Designing an antibody against a WXG100 family protein

The binder covers a helical surface on a WXG100 family type VII secretion target from Actinokineospora. Glutamates and aspartates crowd this face, among threonines, a few basic residues and hydrophobic side chains.

Target sequence: MVDFRVDPAHLDHVVAEIVRFDTTFETALDDADKRVNQLHASWSGDAADRQRAAHEEWKRGAEKMREALATMREIAKTASGNYTDAAAANAKMWEHLR

Starting antibody Fv: VH: DVQLQESGPSLVKPSQTLSLTCSVTGDSVSSGFWSWIRKFPGNRLEYMGYVYINGNTYYNPSLKSRISITRDTSKNQYYLDLNSVTTEDTATYYCANLLKFYWGQGTLVTVSA VL: DIVLTQSPATLSVTPGNSVSLSCRASQSVLRYLHWYQQKSHESPRLLIKYADILESGIPSRFRGRGRGTRFRLSINSVETEDFGMYFCQQSLYQPYTFGGGTKLEIK

A model of the two together, with the target as the first chain:
């Protein structure tokens, strides 16, 4: 059993960091895609076909990475939302006591 | 081969609680993000929320005070409860898992006096 | 919330011709944008996931493009079975949101 304190603002920062990584990841994929497409504009034959197949396999791996990143974002989001809701409920209670 | 099937009443009176069940086959509700989505007349779709492992949830802030999503892992089902409904809650309700792109068939719920 | 704006609202086309549908996001969703087809009284059918990945079993006449805030769905040589509603949906930020749809209808 793990007992830890979770700061809602920290969890929102974790979500933002995951999105920042995702942005870097997608930029790298775009750059690789451009370079591969440029290469195949003038390259043909068996070696070119094998490289194209390897690139398609890498794209399928990217799909799995997106699924994992989405899962990580949602896990962090559920934790952040739970703490934010508690804070909002407390504020609402205090307003009623004015 | 994953199938999601909604069930529940098709007519609910204003101020009552709308309660729906999603029965899942081919995958386990004990893991993953199991969602409810609704489509209003006029084709507007709204993501309502999900239940996740250990019963953790996310709810759309627009519904936060009225919505509850729960699950029963022994029946492999999860549920929607929407409190204090009005005619504006009339919609087709779908169970779904949008990370795996699973959708149920949808069930129309009408809120009418 | 991220607003997805689809245009046009209605697109009339003669079968055999090609069309392109637009979805614009109010802020970047990277490639976390998905395209669905929905016919009357049916659940949404996934066509394209992650902007440009064709879902298994979907005809190759469907093609997705874009990233960030601007996305397009193309249908080459539209067939009669393609008429219906088309929605984009983003999955980068909660709450997930959907576009208002484009109705594809016979001209």
């Amino acid at each position: 059993m793990v007992d830890f304190r979770v700061d809602p603002a920290h969890l929102d920062h974790v979500v933002a960091e995951i999105v920042r990584f995702d942005t870097t990841f997608e930029t790298a994929l775009d750059d690789a895609d451009k370079r591969v497409n440029q290469l195949h504009a003038s390259w043909s034959g068996d070696a070119a076909d094998r490289q194209r197949a390897a690139h398609e396999e890498w794209k399928r791996g990217a799909e799995k990475m997106r699924e994992a990143l989405a899962t990580m974002r949602e896990i962090a989001k559920t934790a952040s939302g739970n703490y934010t809701d508690a804070a909002a409920a407390n504020a609402k209670m205090w307003e009623h006591l004015r | 081969d994953v199938q999601l099937q909604e069930s529940g009443p098709s007519l609910v009176k204003p101020s009552q609680t709308l309660s729906l069940t999603c029965s899942v086959t081919g995958d386990s509700v004990s893991s993953g993000f199991w969602s409810w989505i609704r489509k209003f007349p006029g084709n507007r779709l709204e993501y309502m929320g999900y239940v996740y492992i250990n019963g953790n949830t996310y709810y759309n802030p627009s519904l936060k005070s009225r919505i509850s999503i729960t699950r029963d892992t022994s029946k492999n089902q999860y549920y929607l409860d929407l409190n204090s409904v009005t005619t504006e809650d009339t919609a087709t309700y779908y169970c779904a898992n949008l990370l795996k792109f699973y959708w149920g068939q949808g069930t129309l719920v009408t809120v009418s006096a | 919330d991220i607003v997805l704006t689809q245009s046009p609202a209605t697109l009339s086309v003669t079968p055999g011709n090609s069309v392109s549908l637009s979805c614009r996001a109010s802020q970047s969703v990277l490639r976390y944008l998905h395209w669905y087809q929905q016919k009357s009284h049916e659940s949404p059918r996934l066509l394209i996931k992650y902007a440009d990945i064709l879902e298994s079993g979907i005809p190759s006449r469907f093609r997705g493009r874009g990233r960030g805030t601007r996305f397009r769905l193309s249908i080459n040589s539209v067939e009669t079975e393609d008429f219906g509603m088309y929605f984009c949906q983003q999955s980068l930020y909660q709450p997930y949101t959907f576009g208002g749809g484009t109705k594809l209808e016979i001209k």

Numbering is sequential along each chain. Binder residues are marked heavy-chain or light-chain, and unmarked residues are the target's. Each step mutates the working design, the best so far, and is compared with it. Every structure and outcome here comes from computation, and none from an experiment.

1. Problem: How would you describe the impact of light-chain R31F and Y96F on binding? Solution: Strongly negative, the prediction says. Light-chain R31 forms salt bridges with E26 and D30, and light-chain Y96 hydrogen-bonds to E74. Phenylalanine can do neither, so either loss may matter, but the variant cannot be placed reliably on the target.

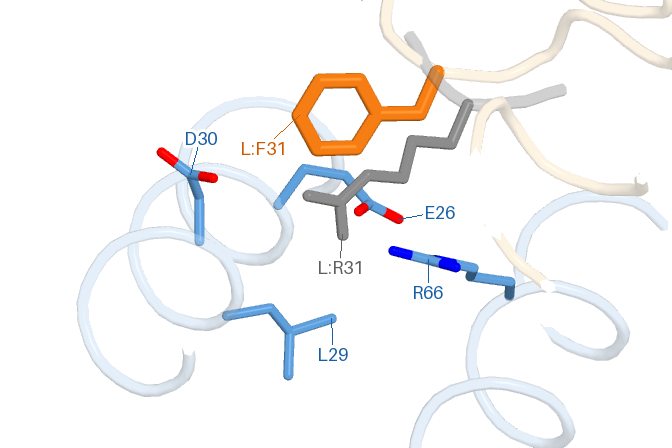
Light-chain R31F, with the old side chain gray, the new one orange and target E26, L29, D30 and R66 blue. Throughout, dashed lines are the polar contacts of just the one model drawn; the text goes by what most predictions agree on, which may be fewer bonds.

2. Problem: Is binding lower or higher after heavy-chain Y58N with light-chain Y32N and I53F? Solution: Lower, as modelled. Light-chain N32 keeps the hydrogen bond to D22 but loses the ring's packing against D22, R66 and R73, a plausible cost. Heavy-chain N58 lets go of K77, while light-chain F53 keeps E63 and reaches R60.

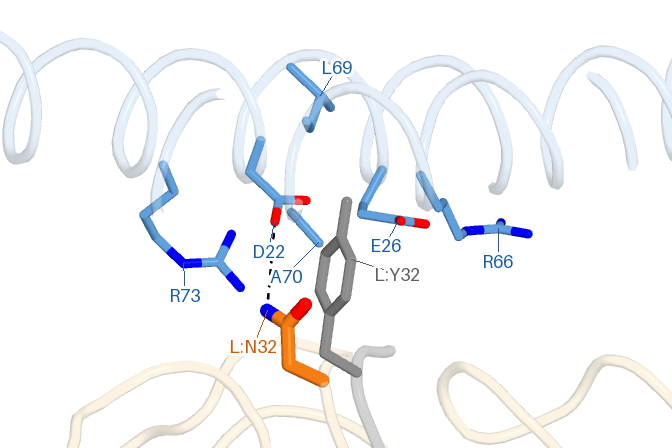
Light-chain Y32N among target D22, R66, A70 and R73.

3. Problem: Do heavy-chain T57N and light-chain L30Q and I53H leave binding better or worse? Solution: Worse, by prediction. Light-chain L30 rests against D22 and T23, and light-chain I53 against E63, while heavy-chain T57 only grazes T78 and N82. Polar replacements may pack less well, though no dependable structure emerges to show it.

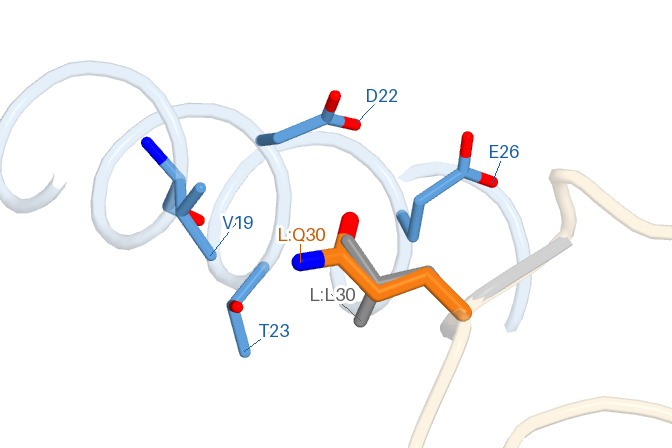
Light-chain L30Q, overlaid on the earlier pose, near target D22 and T23.

4. Problem: What impact do heavy-chain Y58V and light-chain Y32L have? Solution: A very negative one on predicted binding. The mutations remove one ring lying against K77 and another that hydrogen-bonds to D22 and the R66 backbone. The new arrangement is uncertain. Step 2 changes the same two tyrosines, suggesting that at least one matters.

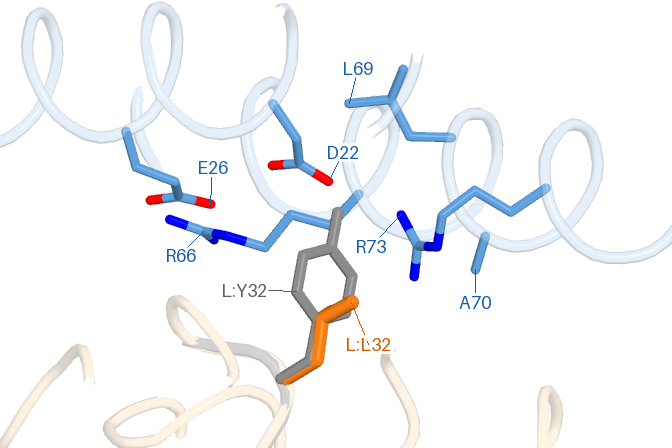
Light-chain Y32L, overlaid on the earlier pose, near target D22, R66 and R73.

5. Problem: Is binding lower or higher with light-chain L30I and I53E? Solution: Lower, we predict. Light-chain E53 puts a negative charge where isoleucine touches E63, and light-chain I30 reshapes the side chain beside D22 and T23. Repulsion is a reasonable guess, but the complex is too uncertain to confirm it.

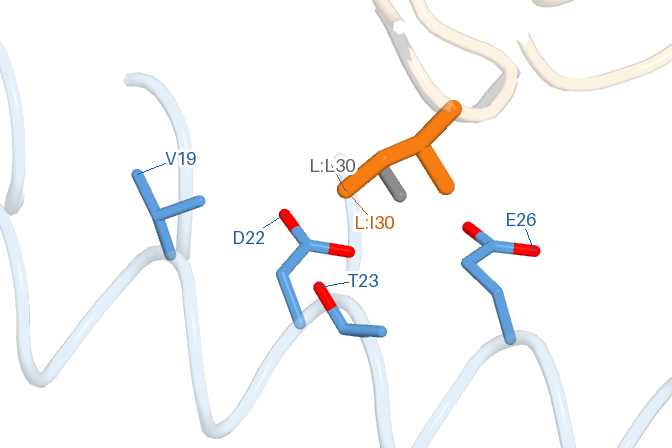
Light-chain L30I, overlaid on the earlier pose, near target D22 and T23.

6. Problem: Do heavy-chain Y50F and light-chain S91Y leave the antibody binding the target better or worse than the working design does? Solution: Better, as computed, and both enter the working design. Heavy-chain F50 gives up hydrogen bonding to E74 but still lies against E74 and T78. Light-chain Y91 keeps the backbone hydrogen bond to R73 and also covers A70. Burying that small nonpolar side chain may help, although neither mutation is tested alone.

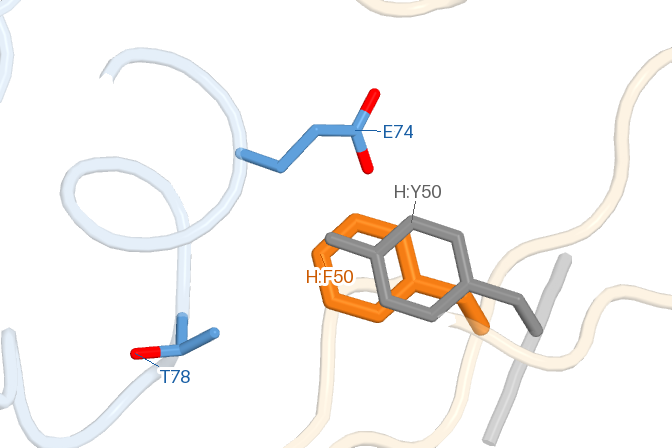
Heavy-chain Y50F beside target E74 and T78.

7. Problem: How do heavy-chain I53A and light-chain L92V affect binding? Solution: Negatively, according to the prediction. Heavy-chain position 53 has no stable contact before or after. Light-chain L92 holds R73 through packing and a backbone hydrogen bond, whereas valine merely brushes it. Branching close to the backbone may disturb that bond. Two contacts with K77 also disappear.

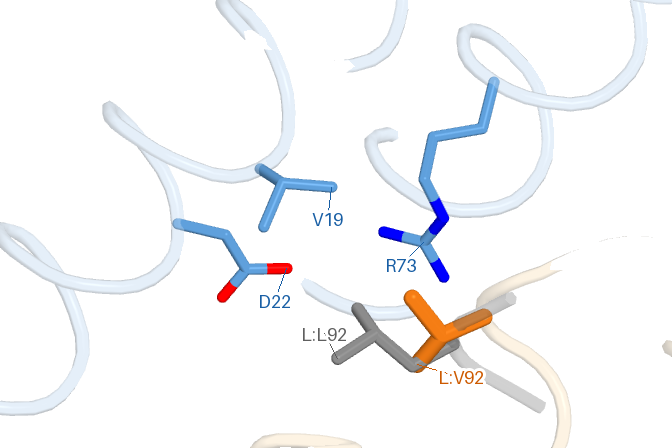
Light-chain L92V with target V19, D22 and R73.

8. Problem: Is binding lower or higher after light-chain K49Y and Y93K? Solution: Much lower, as modelled. The first removes a salt bridge to E63, and the second puts a charge where a ring meets hydrophobic V19. Both look chemically unsuitable, though no trustworthy placement is found.

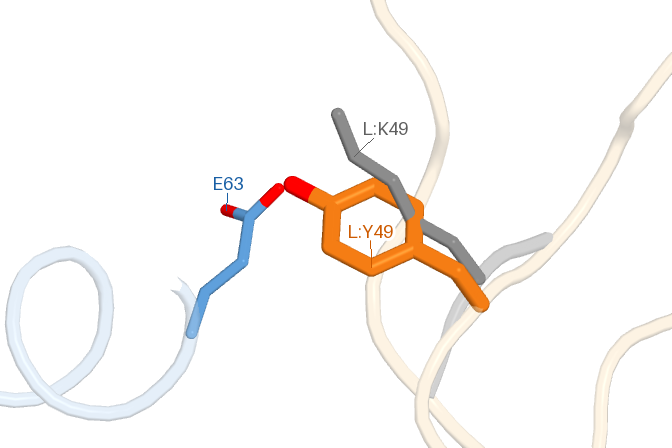
Light-chain K49Y, overlaid on the earlier pose, beside target E63.

9. Problem: Do heavy-chain F33S and light-chain Y91N leave binding better or worse? Solution: Better, by prediction, so both are kept. Heavy-chain S33 trades packing against T71, E74 and I75 for a hydrogen bond to E74. Light-chain N91 releases A70 but keeps its backbone bond to R73. Heavy-chain L99 now settles against A70, T71 and E74, perhaps using room the rings vacate.

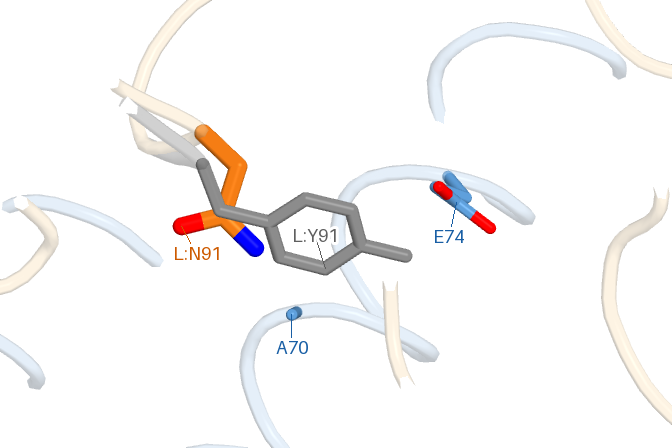
Light-chain Y91N beside target A70 and E74.

10. Problem: What is the impact of heavy-chain L99S with light-chain L30S and Q94G? Solution: Sharply negative for computed binding. Heavy-chain S99 hydrogen-bonds to T71 but loses leucine's packing. Light-chain S30 largely withdraws from D22, T23 and E26, and light-chain G94 from K77. The binder shifts, and heavy-chain K100 loses its salt bridge to E67. Shrinking three side chains probably removes too much support.

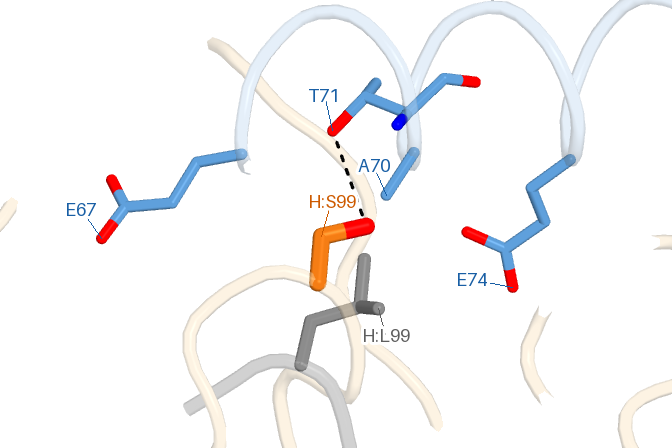
Heavy-chain L99S with target E67, A70, T71 and E74.

11. Problem: Is binding lower or higher after heavy-chain Y52N and light-chain R31K? Solution: Higher, we predict, and both carry forward. Heavy-chain N52 exchanges contact with I75 for a hydrogen bond to T78. Light-chain K31 still touches E26 and sits near positively charged R66, but loses both salt bridges. These contacts do not clearly explain the gain.

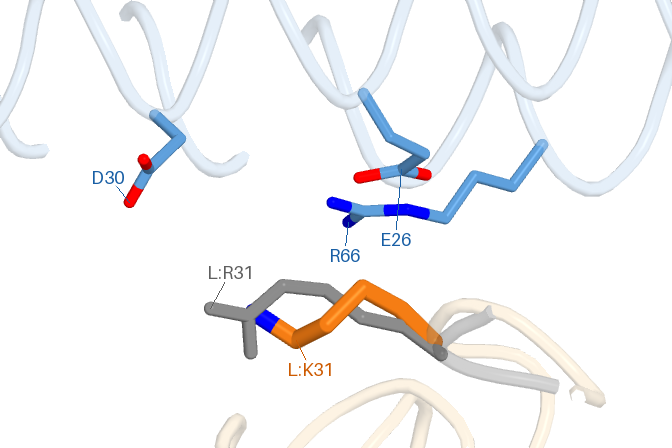
Light-chain R31K with target E26, D30 and R66.

12. Problem: With heavy-chain F50Y, N52F and L99I, does the antibody hold the target better or worse than the working design does? Solution: Worse, as modelled. Heavy-chain Y50 regains a hydrogen bond to the E74 backbone, and heavy-chain I99 adds contact with E67. Heavy-chain F52 swaps the T78 bond for packing against T71 and I75. That position may prefer a small polar residue, but its effect is not isolated.

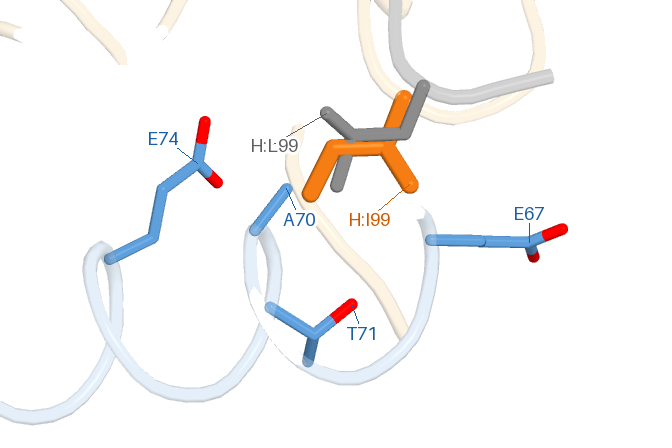
Heavy-chain L99I with target E67, A70, T71 and E74.

13. Problem: How would you describe the impact of heavy-chain Y58E with light-chain N91Y and L92Q? Solution: Positive for predicted binding, so all three stay. Light-chain Y91 covers A70 again and now also touches and hydrogen-bonds to E74. Light-chain Q92 loses packing against V19 and R73 but preserves the backbone bond to R73. Heavy-chain E58 leaves K77, while the heavy-chain T57 backbone bonds to N82. The new hydrogen bonds may outweigh the lost packing.

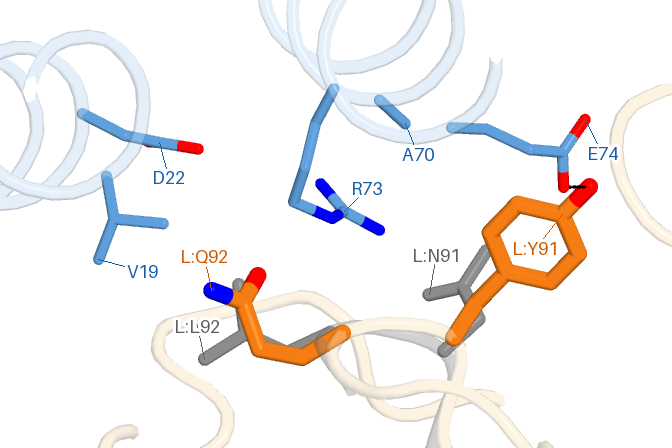
Light-chain L92Q and N91Y with target V19, A70, R73 and E74.

14. Problem: Is binding lower or higher with heavy-chain L99R and light-chain L30I? Solution: Lower, as computed. Heavy-chain R99 leaves E67, hydrogen-bonds to T71 and pairs with E74, while light-chain I30 trades T23 for E26. Meanwhile heavy-chain K100 loses its E67 salt bridge, and heavy-chain N56 and T57 lose N82. Those losses may exceed what the new charge pair supplies.

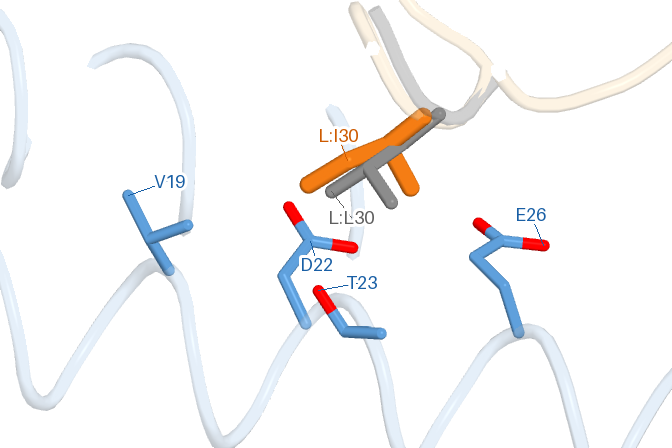
Light-chain L30I with target D22, T23 and E26.

15. Problem: Do heavy-chain N56Y and light-chain Y91N leave binding better or worse? Solution: Far worse, by prediction. Light-chain N91 gives up A70 and E74. Heavy-chain Y56 adds contact with T78, but heavy-chain F50 loses it, and the heavy-chain T57 bond to N82 breaks. Since light-chain Y91N accompanies a gain in step 9, the cause may be the bulky new ring or the changed surroundings.

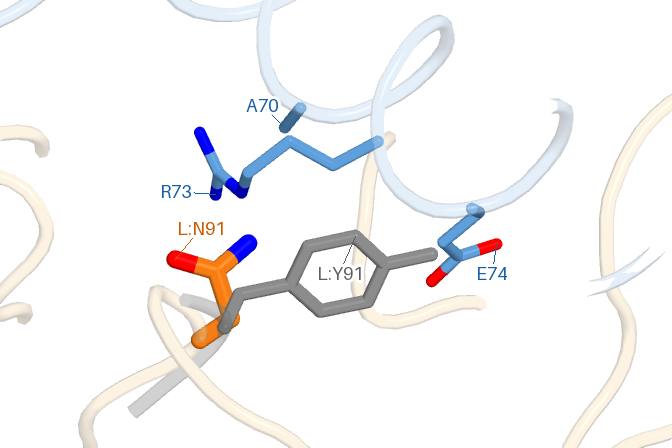
Light-chain Y91N with target A70, R73 and E74.

The best design comes from step 13, and its predicted binding is far better than that of the start. It carries heavy-chain F33S, Y50F, Y52N and Y58E, with light-chain R31K, S91Y and L92Q, and its interface is modelled with confidence.

Final sequence: VH: DVQLQESGPSLVKPSQTLSLTCSVTGDSVSSGSWSWIRKFPGNRLEYMGFVNINGNTEYNPSLKSRISITRDTSKNQYYLDLNSVTTEDTATYYCANLLKFYWGQGTLVTVSA VL: DIVLTQSPATLSVTPGNSVSLSCRASQSVLKYLHWYQQKSHESPRLLIKYADILESGIPSRFRGRGRGTRFRLSINSVETEDFGMYFCQQYQYQPYTFGGGTKLEIK

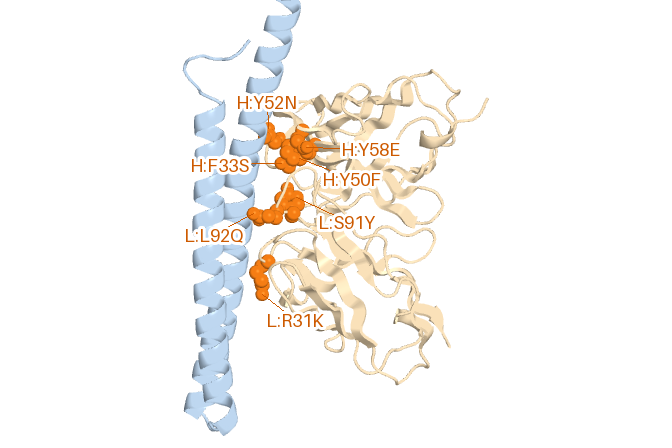
The final complex, with the target pale blue, the binder pale orange and side chains that differ from the start as orange spheres.

What does this target want? The predictions favor hydrogen-bond donors around E74, supplied by heavy-chain S33 and light-chain Y91 and Y96, with the heavy-chain F50 ring alongside. They favor backbone bonds from light-chain positions 91 and 92 to R73, tyrosine at light-chain 32 against D22 and R66, and small polar residues at heavy-chain 52 and 56. Leucines at light-chain 30 and heavy-chain 99 provide packing. Positive side chains face the acids, with light-chain K31 by E26, light-chain K49 at E63, heavy-chain K100 at E67 and heavy-chain K64 at D85.

The predictions disfavor aromatic replacements for light-chain 31 and 49, an acid beside E63, a charge against V19, and shrinking several packing residues together. They also disfavor new contacts that cost the bonds to E67 or N82. Because every step combines mutations, each preference remains an inference.